How does a small helical protein get a grip on a run of β-strand and loop where greasy, polar and charged groups sit side by side? That was the problem posed by this site on a lipocalin-like domain-containing protein from Enterococcus. Aromatic rings offer surface to bury, but the hydroxyls, backbone groups and arginine among them pay a price for losing water unless they find new partners. All the structures and outcomes here were computed, and none came from a binding experiment.

The target sequence, possibly one domain of the full protein, was: MDTENHYNLVINDFKNKLYGEWTYTNSLADGMDFYREISGISFKEDGTYSLKMTSNKGDTNGVISESNGSYKISENGVKQTLEGLTHYVDNYDDFAKQDTGFRANYIQVRFTSSDKEATTGIYIYPNGHLTFENPGLLFNENVTGLSQFEKF

The starting 77-residue minibinder was: GARERLKRILASFMEFAKKQPEPVQRLMKPFIDRLIDVLMDLDDDDIEEKLEERLEKMLEEAEDFPEVVEFIRKARQ

The two are predicted to dock like this:
């Protein structure tokens, strides 16, 4: 089926871009005390993720958040994302030539660890950066929807 | 000294950026990151020269954003 094949291509493309390690480095200040928080998340092909935030506040590198578990592309979110993507990729040649924010680089992802579940949308942009729709569910308040994660 | 001047400039860069629209925040993030690199990585003797080098480069990179150029010139004083 042409529509189902388009969904599979979009999903597989997103997964291939998602796999790996993503890092966002945030420069912060507490008065005149300047420091960095580094937020990292990795997505493995086996459906597991690792998340770690570190801070060098006070000249001491320390883990300030850590989470490990499984992730799953939400079945309901994927269907909505694929339907939106299908509308945009009905003409694949036109889609491949467009550089737009609707390019269907967005999928909802559910994260499950030992003590919590969280669901947020994830955007992967044509420039290779990644942002979260609701990063506060995974990270702290200093990671926002404007925080652009870069892949190693 | 030079380190204290760098801290004051860095604080004002961070406060200015928080108030700006997203495109300006994206422009200024690497500026802030580079200044923090200078603060964290260099001895006091090297800071003044490197700070001025980075500020001149930032003025070139921000040429299409007059409000940022004006800000950098004021912060530099």
């Amino acid at each position: 089926m042409d529509t189902e094949n388009h969904y599979n291509l979009v999903i597989n493309d997103f997964k291939n871009k998602l796999y790996g390690e993503w890092t966002y480095t945030n420069s912060l200040a507490d008065g005149m005390d300047f420091y960095r928080e580094i937020s990292g998340i990795s997505f493995k092909e086996d459906g597991t993720y690792s998340l770690k935030m570190t801070s060098n506040k006070g000249d001491t590198n320390g883990v300030i958040s850590e989470s490990n578990g499984s992730y799953k592309i939400s079945e309901n979110g994927v269907k909505q994302t694929l339907e939106g993507l299908t509308h945009y990729v009905d003409n694949y040649d036109d889609f491949a030539k467009q550089d737009t924010g609707f390019r269907a680089n967005y999928i909802q992802v559910r994260f499950t660890s030992s003590d919590k579940e969280a669901t947020t949308g994830i955007y992967i942009y044509p420039n290779g950066h990644l942002t979260f729709e609701n990063p506060g569910l995974l990270f702290n308040e200093n990671v926002t929807g404007l925080s652009q994660f870069e892949k190693f | 000294g030079a380190r204290e001047r760098l801290k004051r400039i860095l604080a004002s860069f961070m406060e200015f950026a928080k108030k700006q629209p997203e495109p300006v925040q994206r422009l200024m993030k690497p500026f802030i990151d580079r200044l923090i690199d200078v603060l964290m990585d260099l001895d006091d003797d090297d800071i003044e020269e490197k700070l001025e080098e980075r500020l001149e480069k930032m003025l070139e990179e921000a040429e299409d954003f007059p409000e940022v150029v004006e800000f950098i010139r004021k912060a530099r004083q």

From the binder's first helix, K7, L10 and M14 lay against target F34, with M14 also reaching S27 and L28. The second helix ran from E22, beside target L146, to M40, beside target Y35. Each mutant was compared with the parent, meaning the best design up to that point, and substitutions always refer to the binder.

## Mutant 1: L10H

L10H was a far poorer predicted binder. The leucine had packed against the ring of target F34, whereas the histidine mutant could not be placed on the target with any confidence. A polar imidazole was probably a bad fit for a spot where a hydrocarbon side chain had covered an aromatic ring.

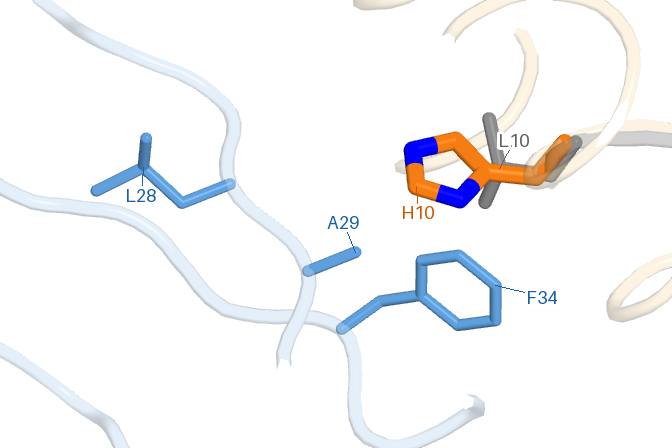
L10H, laid onto the parent's pose, near target L28, A29 and F34, with the old side chain gray, the new one orange and target residues blue. The close-ups each come from a single predicted structure, whose polar contacts are dashed; some don't hold up in repeat predictions, and the text doesn't count them.

## Mutant 2: I32S

The calculation strongly disfavored I32S. Binder I32 had only grazed target S27, yet with serine there the model found no reliable binding arrangement. Such a faint contact did not explain so large a loss. The isoleucine may have supported the binder's own fold, since serine is smaller, more polar and a weak helix former.

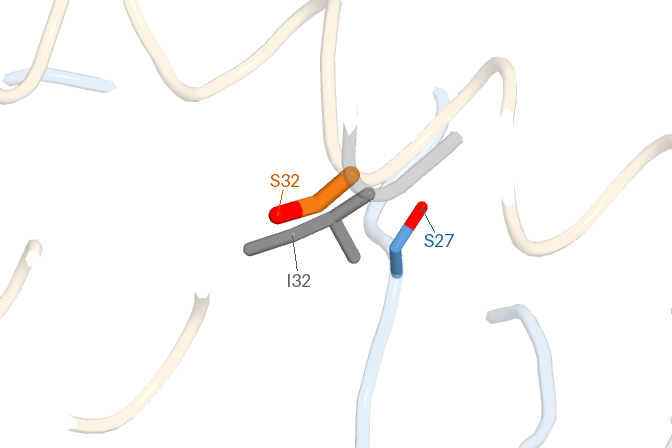
I32S beside target S27.

## Mutant 3: R8Y

R8Y left predicted binding about where it was. The arginine had brushed target M32, and the tyrosine packed properly against it. Aromatic rings generally pair well with methionine, but this added contact with a loop residue brought no clear return, so R8 stayed.

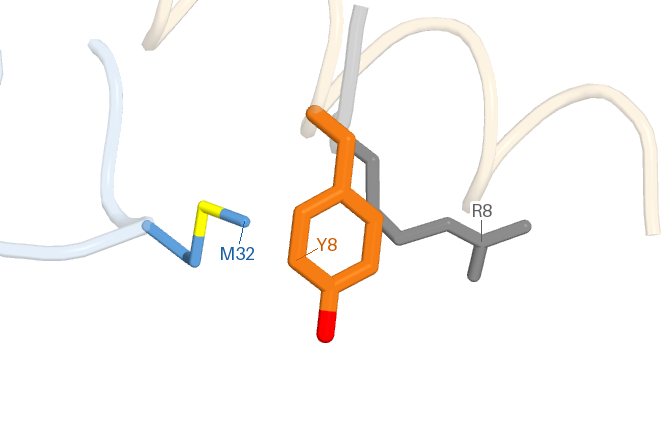
R8Y beside target M32.

## Mutant 4: K29W

With K29W, the modelled interaction got much weaker. Binder K29 had done two jobs, packing against target Y24 and hydrogen bonding to the backbone of target T25. The tryptophan mutant had no dependable pose. A rigid indole presumably could not copy the way lysine lays a slim chain along a ring and still delivers a donor to the strand.

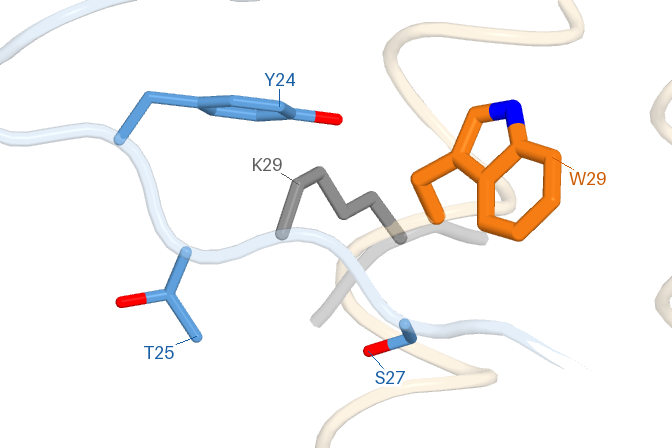
K29W with target Y24, T25 and S27.

## Mutant 5: A11L

A11L was a better predicted binder. The alanine, in the first helix, had hardly reached target M32 and F34, while the leucine packed on both. The likely gain came from filling the space next to two nonpolar side chains with a residue that also suits a helix. This mutant became the parent.

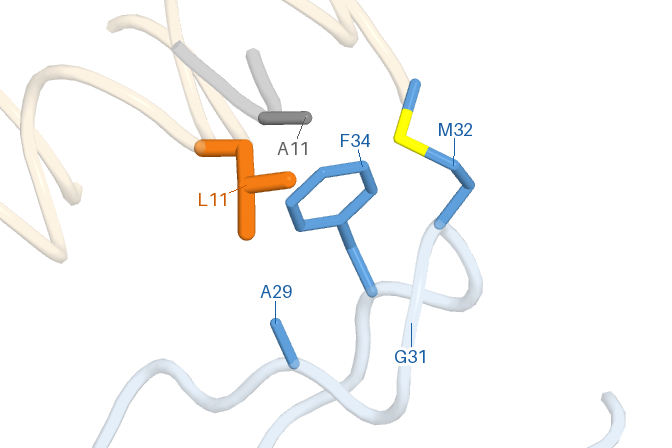
A11L with target A29, G31, M32 and F34.

## Mutant 6: K29M

K29M was expected to hurt badly. Methionine kept no consistent contact with the target, so both the packing on Y24 and the hydrogen bond to T25 disappeared. Binder M14 picked up target A29, which did not compensate. Methionine is long and flexible like lysine but lacks the amino group, so this result, alongside K29W, suggested that the charged, hydrogen-bonding tip held the side chain in place.

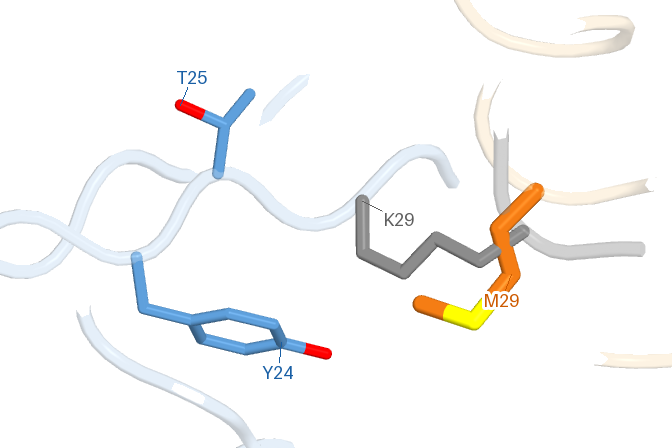
K29M with target Y24 and T25.

## Mutant 7: R26L

By the model, R26L was more likely to bind. The arginine, early in the second helix, had made only glancing contact with target Q148. Leucine packed on the nearby loop residue L146 instead, plausibly giving this end of the interface a nonpolar contact with no charge to desolvate. Binder M14 also gained target A29, although that contact had appeared in K29M too and was evidently no guarantee of improvement. The parent now carried A11L/R26L.

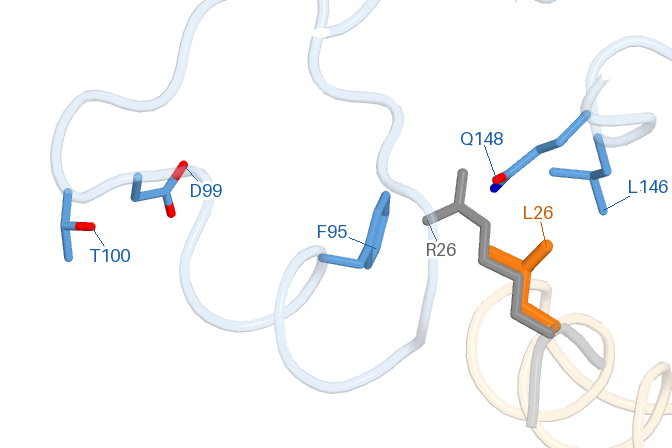
R26L with target F95, D99, T100, L146 and Q148.

## Mutant 8: E4H

The calculation was essentially indifferent to E4H. Near the start of the first helix, glutamate and histidine both just skimmed target M32. The position seemed too peripheral for the lost charge to matter, and the substitution was not kept.

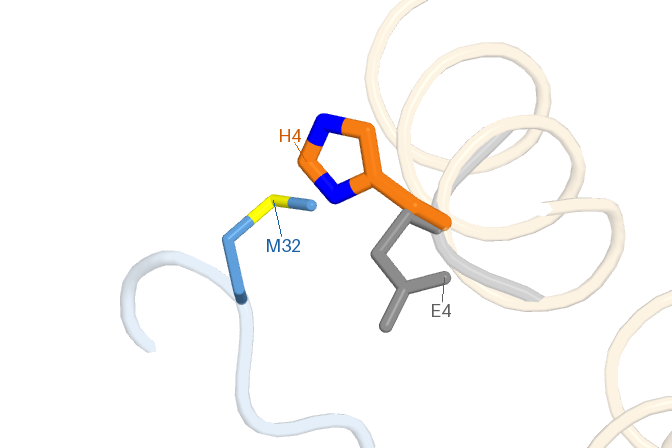
E4H beside target M32.

## Mutant 9: L11A

Returning to alanine with L11A weakened the modelled interaction. In this parent, L11 packed on target F34, while the alanine packed on target M32 and no longer on the ring. Together with A11L, this pointed to reaching F34 as the useful part of the leucine's job. L11 was retained.

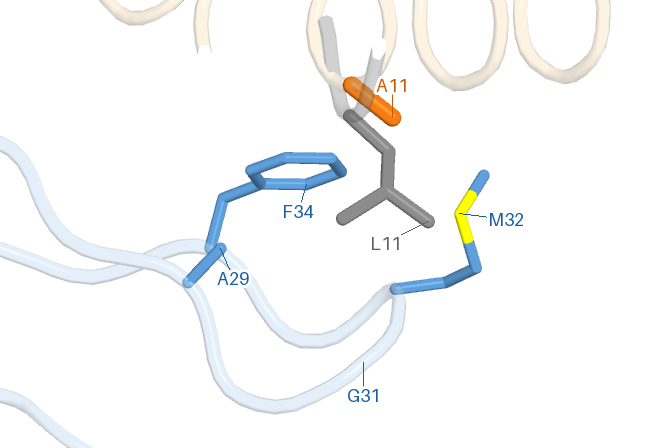
L11A with target A29, G31, M32 and F34.

## Mutant 10: D37E

D37E was much less likely to bind, according to the model. The aspartate had formed a salt bridge with target R36, but the glutamate scarcely touched that arginine, and binder D33 also lost its backbone hydrogen bond to it. The charge was unchanged, so geometry was the probable cause. One extra methylene apparently misplaced the carboxylate and unsettled two polar interactions at once.

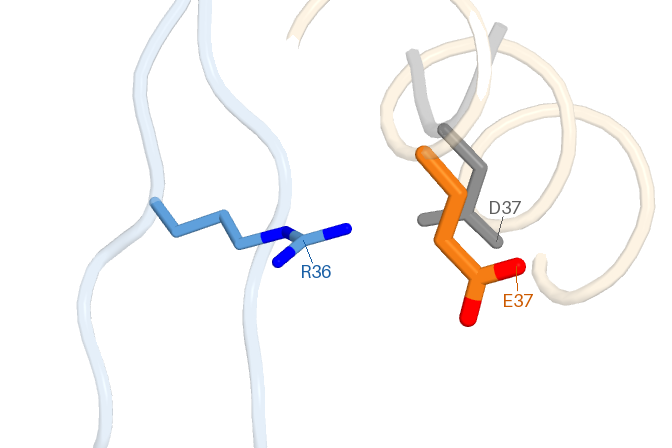
D37E beside target R36.

## Mutant 11: E22I

E22I was disfavored by the calculation. The glutamate had packed on target L146, and isoleucine kept that contact while adding target Y88, so the contacts did not account for the loss. Perhaps a β-branched residue suited the start of the second helix less well than glutamate, which is often favorable there.

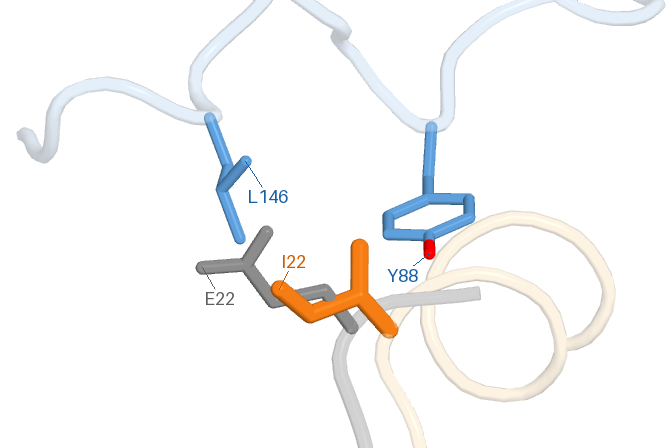
E22I with target Y88 and L146.

## Mutant 12: I36M

I36M was expected to help. The binder's isoleucine had packed on target S27 and R36, and methionine held both while extending to F34 and Y35. Its longer, unbranched chain could probably settle along the strand and reach aromatic residues that the stubbier isoleucine missed. It was carried forward, making the parent A11L/R26L/I36M.

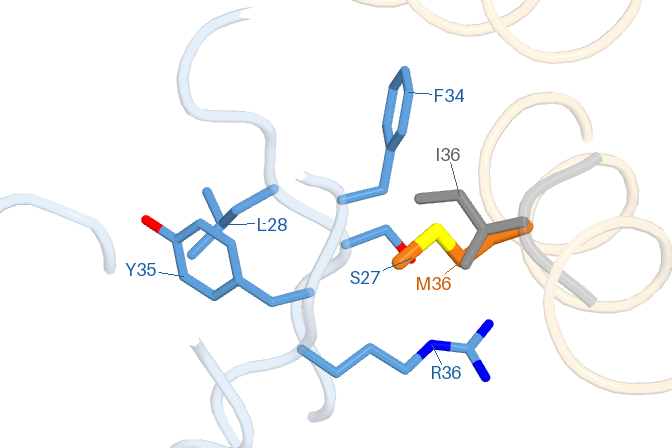
I36M with target S27, L28, F34, Y35 and R36.

## Mutant 13: M40Q

M40Q made no appreciable difference to predicted binding. Although M40 had packed on target Y35 in the starting design, in this parent it only brushed F34 and Y35. Glutamine touched these just as lightly, along with target R36 and N56. With little packing to lose, the position apparently tolerated a polar residue, and the parent was unchanged.

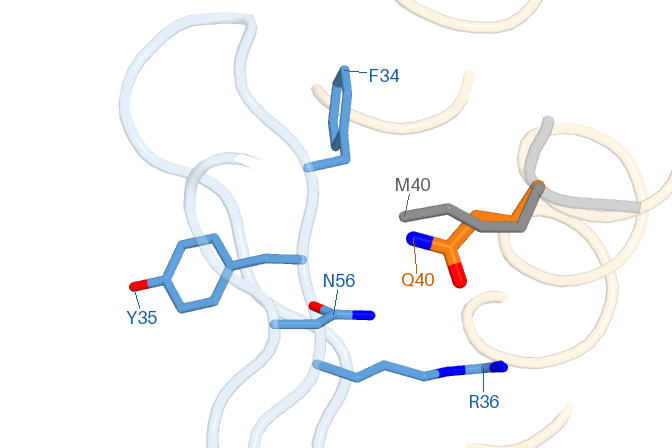
M40Q with target F34, Y35, R36 and N56.

## Mutant 14: M36R

Predicted binding fell sharply with M36R. The methionine had nestled against target S27, F34, Y35 and R36, and replacing it left the model unable to settle on a complex. Arginine had the length, but it would likely have buried a positive charge right beside the target's own R36. Both residues that had been accommodated here, isoleucine and methionine, were nonpolar.

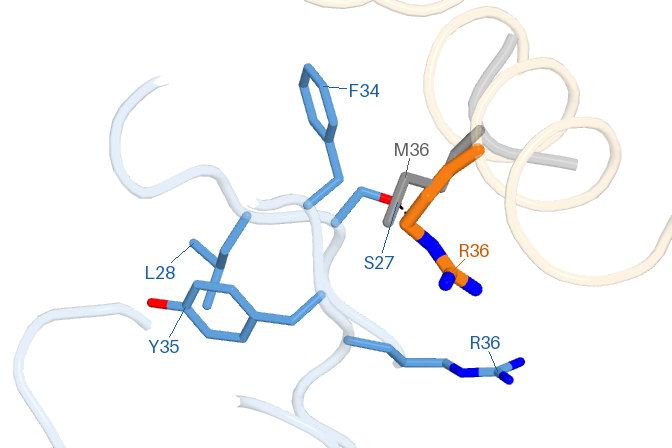
M36R with target S27, L28, F34, Y35 and R36.

## Mutant 15: D33R

D33R gave a poorer predicted binder. The aspartate had hydrogen bonded to target S27 and made a backbone hydrogen bond with target R36. Arginine traded these for a salt bridge with target E150, and the rest of the helix changed its contacts too. Binder M40 packed on target R36 and binder D41 formed a salt bridge with it, but binder K29 lost both Y24 and T25, and binder M36 lost Y35. The new ion pairs seemed not to repay the loss of the original contacts along the strands.

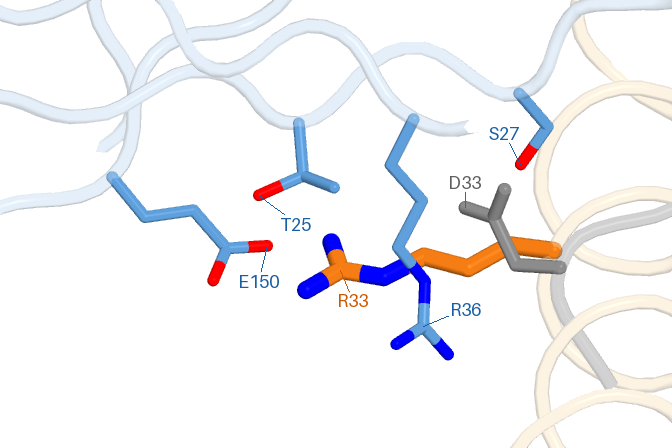
D33R with target T25, S27, R36 and E150.

## Mutant 16: L10I

The modelled interaction held roughly steady with L10I. Isoleucine packed on target F34 just as leucine had. Set against L10H, this suggested that the position needed nonpolar character more than one exact branching pattern. The parent kept its leucine.

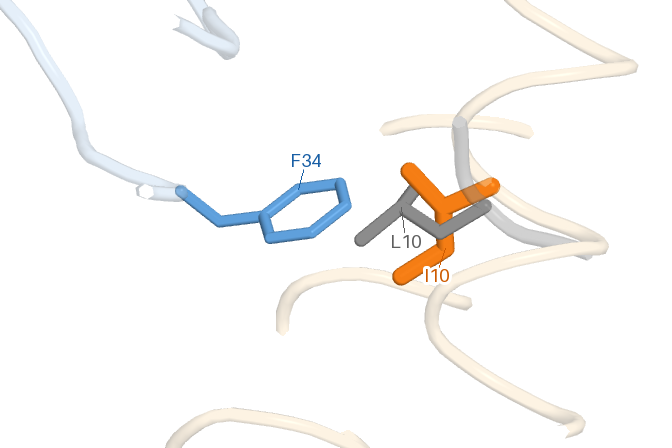
L10I beside target F34.

## What the predictions favored at this site

The best design overall was A11L/R26L/I36M, a far better predicted binder than the start, with a confidently modelled interface.

Its sequence was: GARERLKRILLSFMEFAKKQPEPVQLLMKPFIDRLMDVLMDLDDDDIEEKLEERLEKMLEEAEDFPEVVEFIRKARQ

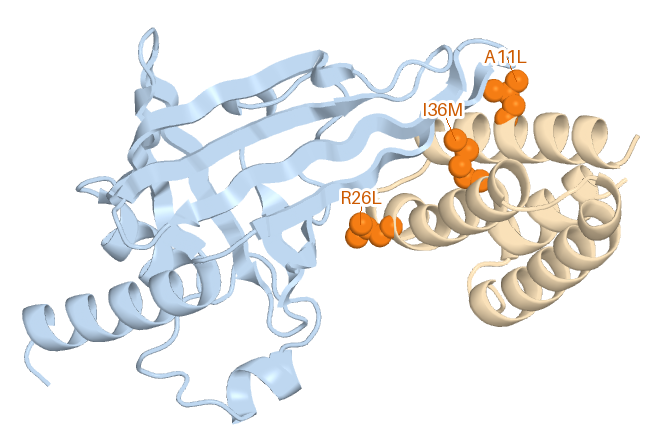
The whole final complex, with the target pale blue, the binder pale orange and the side chains that differ from the start shown as orange spheres.

The predictions favored a nonpolar cluster around target F34. Binder K7, L10, L11, M14, M36 and L39 all packed on that residue, although K7, M14 and L39 were never varied. Position 10 accepted leucine or isoleucine, position 11 did better with leucine than alanine, and position 36 did best with a flexible, uncharged methionine. A second patch formed around target L146, which was contacted by binder E22, Q25 and L26, with leucine preferred over arginine at 26.

Along the strands, the calculation favored precisely placed polar groups: lysine at binder position 29 for target Y24 and the T25 backbone, aspartate at 33 for target S27 and R36, and the short aspartate at 37 for the salt bridge to R36. Binder positions 4, 8 and 40 tolerated the substitutions tried but gained nothing from them.

The changes to avoid, by these predictions, were putting histidine or arginine into the F34 cluster at 10 or 36, replacing K29 with a hydrophobic residue, reversing the charge at 33 and lengthening the acid at 37. Serine at 32 and isoleucine at 22 were also disfavored, for reasons the contacts did not reveal. Extra contact alone was not enough, and the modelled gains came from nonpolar side chains that reached nearby nonpolar surface while leaving the polar pairings intact.